# Designing a minibinder for a PEP-CTERM protein

The target is a PEP-CTERM protein-sorting domain-containing protein from Pseudomonadota.

Target sequence: MIATAAVTAAASSPLAAQANVEVLNEGFASLSGLTDWDRINRSVPAGIGWFQGNSDIFGAQSGAANSYAAANFLGATNGIGIVDNWLITPTLTLSGLTTLSFFTNRELVDGFDDLIEVRFSSGSGTDAAGFDTLLATIGGATDFPADWQQWSANLTVEGEGRFAFRYLGDPAVLSYVGLDTVRVVTAVPEPGGLLLLASGLGVLGLMRRRERQ

Starting binder sequence: RDLAEILYEHGGPPGPDPLSRAVREGVISGEVAAEVRRQYSERIADYDEDLDPEEVFREALEAARDEFEDLDEDEIEEIKERALEIYREVMGR

Predicted structure:
Amino acid sequence: MIATAAVTAAASSPLAAQANVEVLNEGFASLSGLTDWDRINRSVPAGIGWFQGNSDIFGAQSGAANSYAAANFLGATNGIGIVDNWLITPTLTLSGLTTLSFFTNRELVDGFDDLIEVRFSSGSGTDAAGFDTLLATIGGATDFPADWQQWSANLTVEGEGRFAFRYLGDPAVLSYVGLDTVRVVTAVPEPGGLLLLASGLGVLGLMRRRERQ
Amino acid sequence: RDLAEILYEHGGPPGPDPLSRAVREGVISGEVAAEVRRQYSERIADYDEDLDPEEVFREALEAARDEFEDLDEDEIEEIKERALEIYREVMGR
């Protein structure tokens, strides 16, 4: 959906000094080794989950040629039914302004409707339920580039949260997608942050001022 | 056996899909490919152990014949044969 990286960086120069911490930076060298991520296939009927990228289709955005997470129309068994395939980050501790960034790609197949939803759930989450916050839609009403494209989304949250990448649709018109370089950066917590949360506006303003510091 | 097993055996991790390749090469439209996939998937889901996946693909192409609007029989047969060539290339023949 929105590649919003440029929005913020340029405009904020006089107030821009901010302290950030990277809480996730995943290049998918080994998807099977990511035991703290959840791969949950909610397709009906459930077929294969997200899997290690196949460089015979296209190479990774960065790193070894197969170092990306992939999903395809066989998320539903035999390509019948509905694909609904989830890849969910570990629980992250977030404080204030938070930026999720990632890259997507797809196999170029004219007339097919590959679709990724990017979602967020506060708390530690144990399954695909509760991801009520839609951060981006790649495909559908928006374009899904058939080249590695960077996306970003901003949100302001406090506490534990998880991000999800949901590949979904009618398998008859889905092909193959890739996801790479999932990165989450969050603000450094303010001392006395509970007071700032109570005020709402103070939390946002103080985080911006503290990020300058 | 299912379609993931068929594709996985020929390419290691889930490999290229022959219908996606046929669309990219301009042999069939995405609309035709979607119908062929439905027909192929349904037949694979019902197949017993003795079915040949390539013959099932040929049957799926024939079952999707009505999607080849504005083409005569000779043109449809040429498209079916070209799609089967792509199937064989993708599946490792």

Every structure and change in binding described here is a computed prediction, not a measurement.

## Helix 3 and the binder's N-terminus

Q: What verdict would you give R37N, in helix 3 of the starting binder, our first parent sequence?

A: Unfavourable; predicted binding drops sharply. Binder Arg37 lies against target Phe73, Phe112 and Ala172 and hydrogen-bonds to the backbone of Pro171 and Leu174. Asparagine is probably too short to do the same, and the mutant cannot be placed reliably.

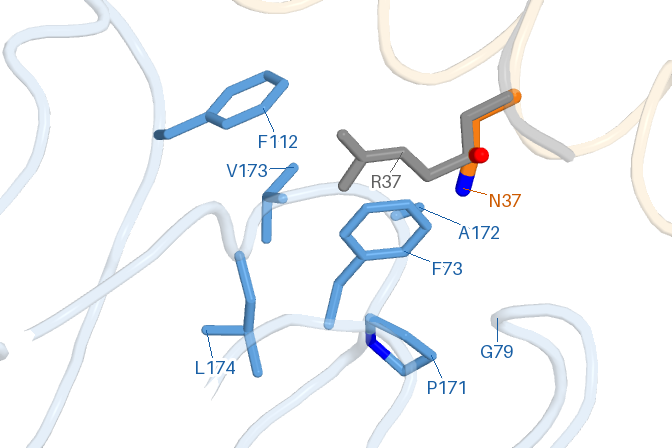
R37N overlaid on the parent pose, with the old side chain gray, the new one orange and target residues, including Phe73, Pro171 and Leu174, blue. Throughout, dashed lines are the polar contacts of just the one model drawn; the description keeps to bonds found in a majority of the models.

Q: Can the R37Y mutant out-bind the parent sequence?

A: No, it is predicted to fall far short, with no convincing binding position. Tyrosine offers bulk, but perhaps this site needs a flexible chain with a positive tip.

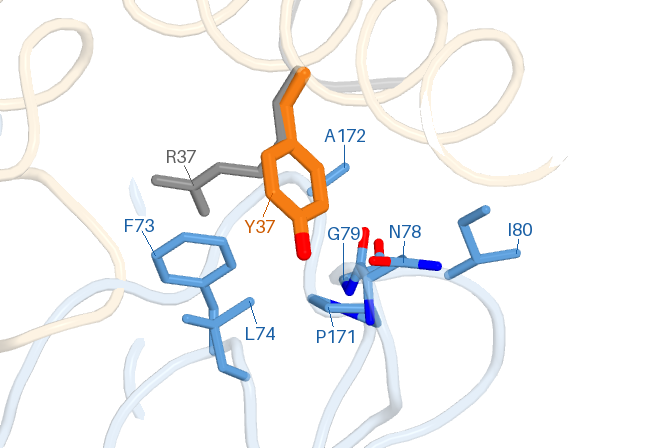
R37Y overlaid on the parent pose, near target Phe73, Ile80 and Ala172.

Q: Which direction does binding move with A34L, also in helix 3?

A: Steeply downward in the model. Binder Ala34 touches target Ala172, whereas leucine meets Phe112 and Val173. Binder Arg37 and Arg38 also lose Ala172, suggesting that the extra bulk disturbs a close fit.

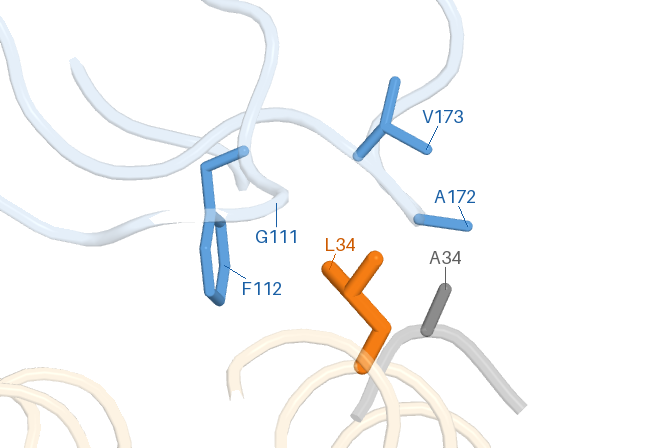
A34L beside target Phe112, Ala172 and Val173.

Q: Is a mutant combining L3N in helix 1 with R37K and S41L in helix 3 a weaker or stronger partner?

A: Stronger, the prediction says, and it becomes the parent sequence. Binder Asn3 gives up leucine's packing against target Leu74 and Asn78 but keeps its backbone hydrogen bond to Asn78, while binder Asp2 gains contacts with target Thr77 and Asn78.

Binder Lys37 keeps arginine's contacts except target Phe112. Binder Leu41 trades serine's hydrogen bond to the target Asn78 backbone for packing that extends from Ile80 to Phe73 and Gly79. Covering that nonpolar surface may help, but no single substitution can take the credit.

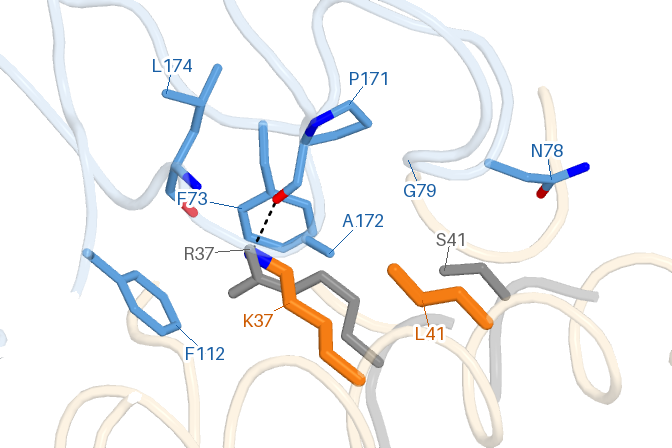
R37K and S41L among target Phe73, Asn78, Gly79, Pro171 and Leu174.

Q: Does the A45S mutant bind less well than the parent sequence?

A: Yes, far less well by prediction, and its placement is uncertain. Binder Ala45, further along helix 3, rests against target Asn78. A hydroxyl may be costly to bury there, and serine also favours helices less than alanine does.

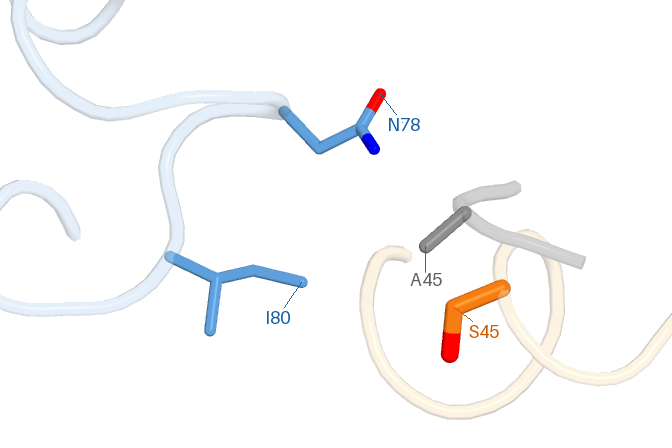
A45S overlaid on the parent pose, beside target Asn78 and Ile80.

## Around the target's Phe73 and Phe112

Q: How would you judge Y8L, in helix 1?

A: Unfavourably; computed binding falls a long way. Binder Tyr8 lies against target Phe73 and Leu74, and with leucine no dependable complex emerges. The broad aromatic ring may supply a fit that hydrophobicity alone cannot.

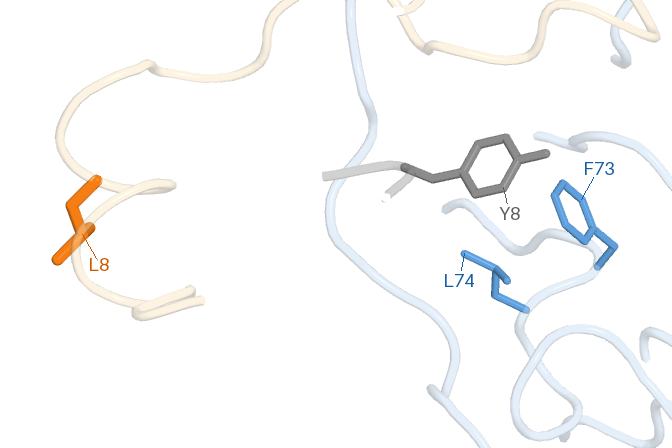
Y8L overlaid on the parent pose, beside target Phe73 and Leu74.

Q: Can V23L in helix 2, with G30T and R38V in helix 3, beat the parent sequence?

A: No, predicted binding is much weaker. In the parent, binder Val23 meets target Val109 and Asp110, binder Gly30 grazes target Asp110 through Phe112, and binder Arg38 forms a salt bridge with target Asp170. Crowding or the lost charge could be responsible, but the mutant yields no trustworthy structure.

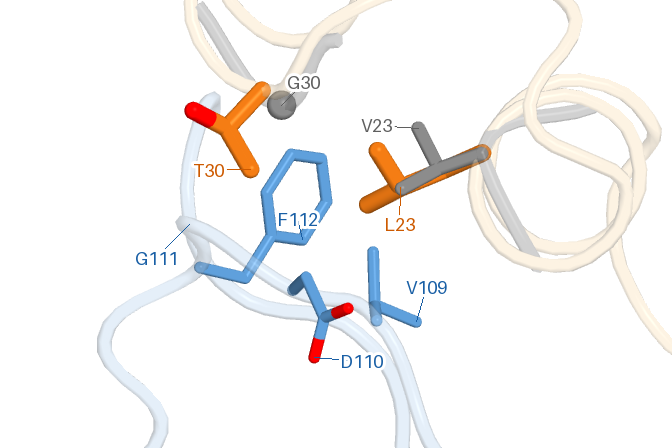
G30T and V23L overlaid on the parent pose, near target Val109, Asp110 and Phe112.

## The loop after helix 1

Q: Which way does binding move with D17W?

A: Far downward, as computed. Binder Asp17 sits against target Phe73, which might look inviting for another aromatic ring. Yet the mutant finds no reliable pose, possibly because tryptophan is too large for the space.

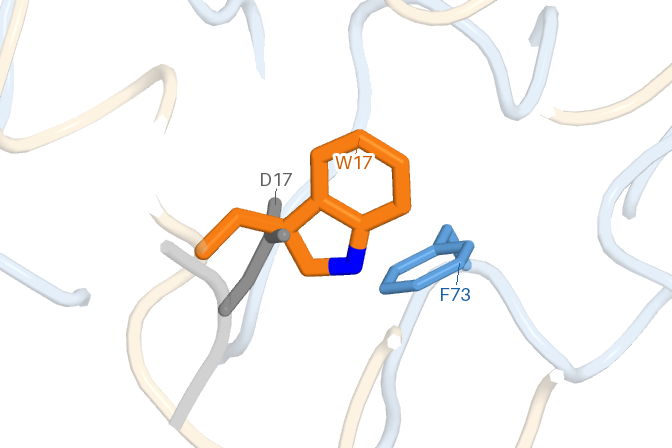
D17W with target Phe73.

Q: Does P13N make a weaker or stronger partner for the target?

A: Stronger, it appears from the model, and the substitution joins the parent sequence. Binder Pro13 presses on target Phe51 and Asn54, while asparagine only brushes that stretch. Nearby, binder His10 gains a hydrogen bond to target Asp56. Removing proline's rigid ring may let the loop settle more favourably.

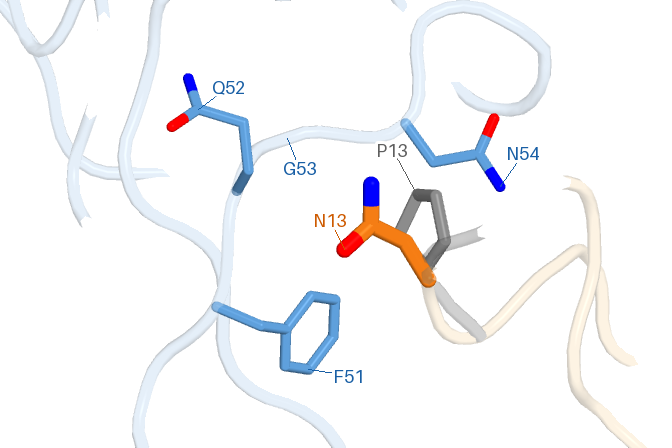
P13N beside target Phe51, Gln52, Gly53 and Asn54.

## The contact face of helix 3

Q: Does the L41I mutant bind less well than the parent sequence?

A: Yes, the predicted loss is large. Binder Ile41 retains leucine's contacts with target Phe73, Gly79 and Ile80 and adds Asn78, so the contacts do not explain the result. Branching next to the backbone may suit this helix less well.

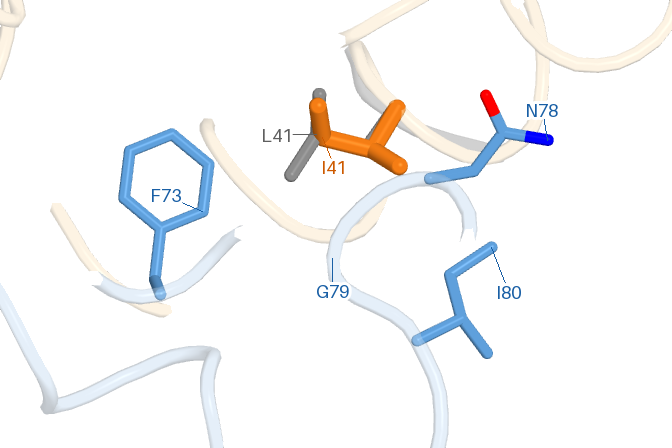
L41I among target Phe73, Asn78, Gly79 and Ile80.

Q: What is your verdict on K37R, R38Q and L41P together?

A: Unfavourable; modelled binding plunges. The binder adopts a different pose, with none of these positions holding the target steadily, so their contacts with target Phe73, Asp170 and Ala172 disappear. Arginine worked at 37 in the starting binder, making helix-breaking proline a likelier suspect, though it is not tested alone.

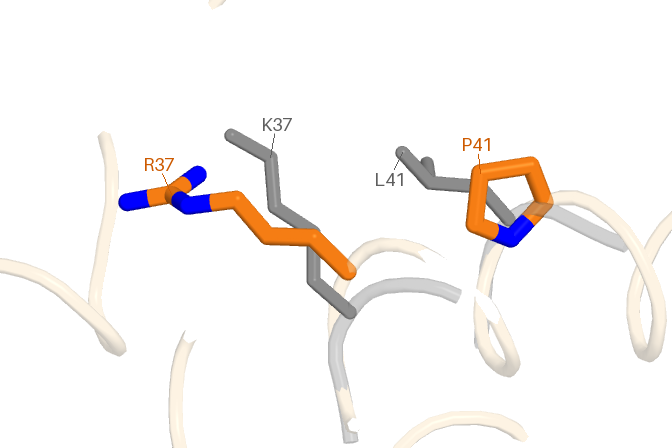
K37R and L41P with the parent binder overlaid on the mutant's pose, where no target residue is close enough to draw.

Q: Can K37Q out-bind the parent sequence?

A: No, it falls far behind in the prediction and has no settled placement. Binder Lys37 touches target Phe73 and Ala172 and hydrogen-bonds to the Pro171 and Leu174 backbone. Glutamine can donate hydrogen bonds too, so what it lacks is probably reach, positive charge or both.

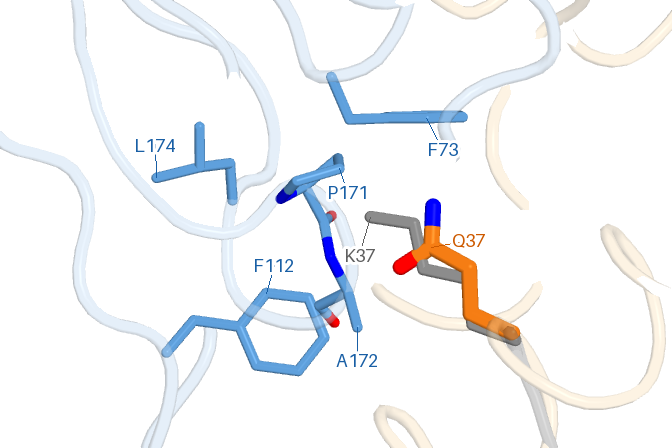
K37Q overlaid on the parent pose, near target Phe73, Pro171 and Leu174.

## The binder's loop and the surrounding helices

Q: Where does binding go with P14K and P16V in the loop, plus R38L?

A: Sharply downward by prediction, leaving no credible complex. Binder Pro14 normally rests on target Ile48 and Phe51, and binder Pro16 on target Ile57. The mutant removes both rings along with the salt bridge to target Asp170, so the blame cannot be divided.

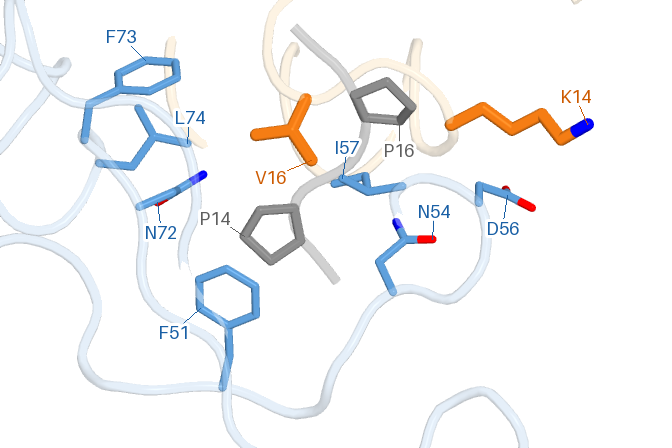
P14K and P16V overlaid on the parent pose, near target Phe51, Asn54 and Ile57.

Q: Is the mutant carrying D17N, S20A and R38E a weaker or stronger partner?

A: Much weaker in the model, and its pose changes. Binder Asn17 keeps target Phe73 and gains hydrogen bonds to Pro171, Leu174 and Ser175. In helix 2, binder Ala20 exchanges serine's hydrogen bonds to target Glu107 and Ser175 for packing against Val109 and Phe112. Binder Glu38 makes no lasting contact, perhaps repelled by target Asp170. New contacts in a shifted pose need not repay those lost.

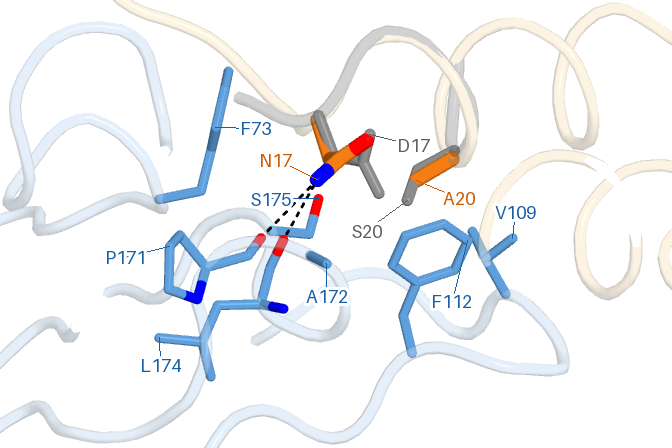
D17N and S20A with the parent binder overlaid on the mutant's pose, near target Phe73, Phe112 and Ser175.

Q: Does combining D17R, R24V and R38N weaken binding relative to the parent sequence?

A: Yes, predicted binding is far poorer, and the pose is unresolved. The substitutions remove two salt bridges, from binder Arg24 in helix 2 to target Glu107 and from binder Arg38 to target Asp170. They also reverse the charge beside target Phe73. Any of these could contribute.

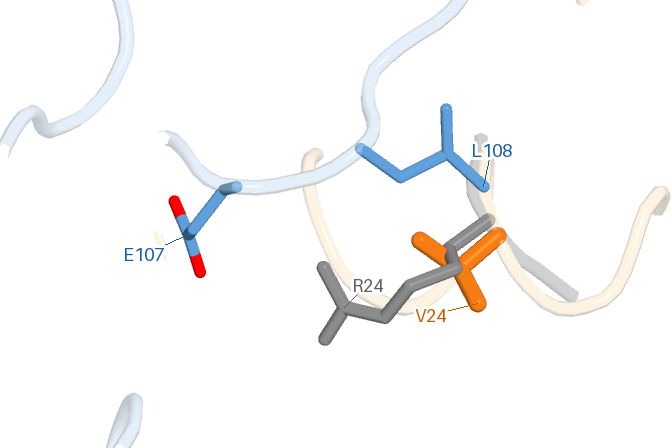
R24V overlaid on the parent pose, beside target Glu107 and Leu108.

Q: What verdict does P16M earn?

A: Unfavourable; expected binding drops greatly. Methionine fails to hold target Ile57, which binder Pro14 now touches. Binder Ala4, Glu5 and His10 also lose interactions with target Asn78, Ile48 and Asp56, respectively. Such scattered losses suggest that Pro16 helps position both the loop and helix 1.

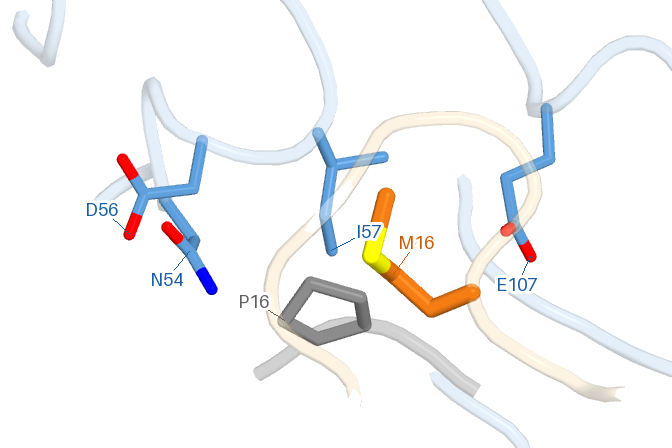
P16M with target Asn54, Asp56, Ile57 and Glu107.

Q: Can N3L, which restores the starting residue in helix 1, outdo the parent sequence?

A: No, it is computed to fall far short, without a reliable pose. This isolates position 3 and supports asparagine in the present sequence. The contacts do not say why, since binder Asn3 bonds to target Asn78 through its backbone, as leucine originally did.

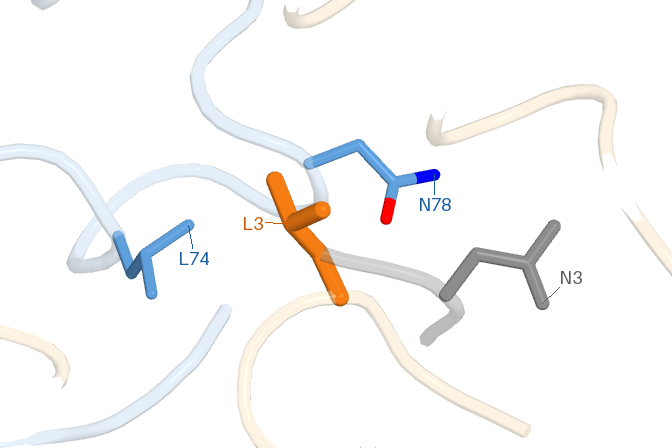
N3L with target Leu74 and Asn78.

Q: In which direction does P14N move binding?

A: Downward, by a wide predicted margin. Binder Asn14 keeps the contact with target Phe51 and its backbone hydrogen bond to Asn54, but loses Ile48. Proline's nonpolar ring, its rigidity or both probably matter here.

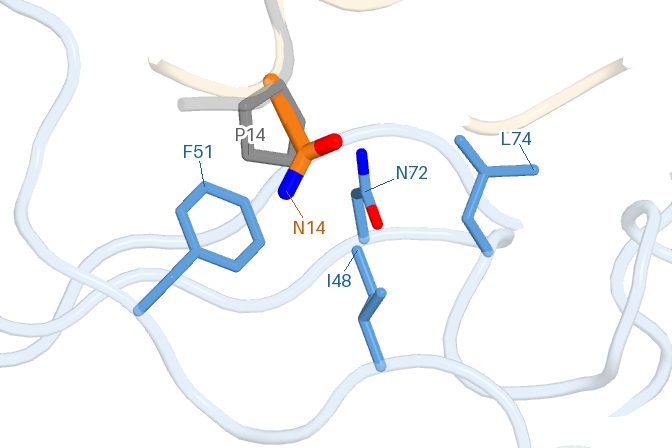
P14N near target Ile48, Phe51, Asn72 and Leu74.

## What this target wants from a binder

The best design carries L3N, P13N, R37K and S41L. It is predicted to bind far better than the starting binder, and its interface is modelled with confidence.

Final binder sequence: RDNAEILYEHGGNPGPDPLSRAVREGVISGEVAAEVKRQYLERIADYDEDLDPEEVFREALEAARDEFEDLDEDEIEEIKERALEIYREVMGR

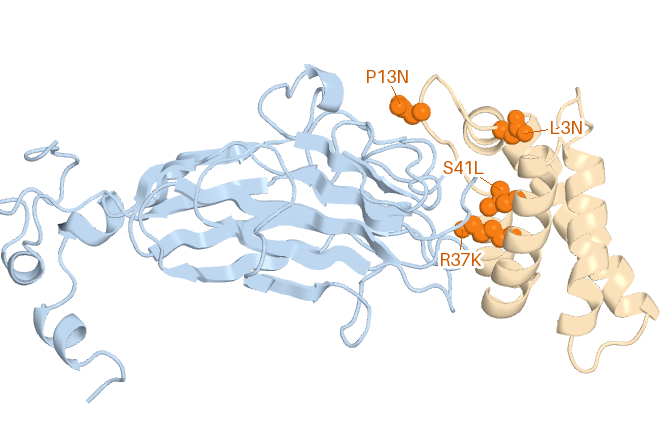
The final complex, with the target pale blue, the binder pale orange and side chains that differ from the start as orange spheres.

The predictions favour a binder that surrounds target Phe73, here with Tyr8, Asp17, Lys37 and Leu41. They prefer an aromatic ring at binder position 8, aspartate over bulky tryptophan at 17, and leucine over isoleucine at 41. Position 37 appears to need a long, positive side chain that reaches the target backbone at Pro171 and Leu174. Alanine is preferred to leucine at binder position 34 and to serine at 45.

In the binder's loop, the predictions favour proline at 14 and 16, against target Ile48, Phe51 and Ile57, but asparagine at 13. Asparagine is also preferred at binder position 3, beside target Asn78. Binder Ser20, Arg24 and Arg38 supply polar partners for target Glu107 and Asp170 and seem worth keeping, although they are changed only in combinations.

The models argue against adding bulk where the fit is close, shortening or neutralising position 37 and, less certainly, putting proline in helix 3.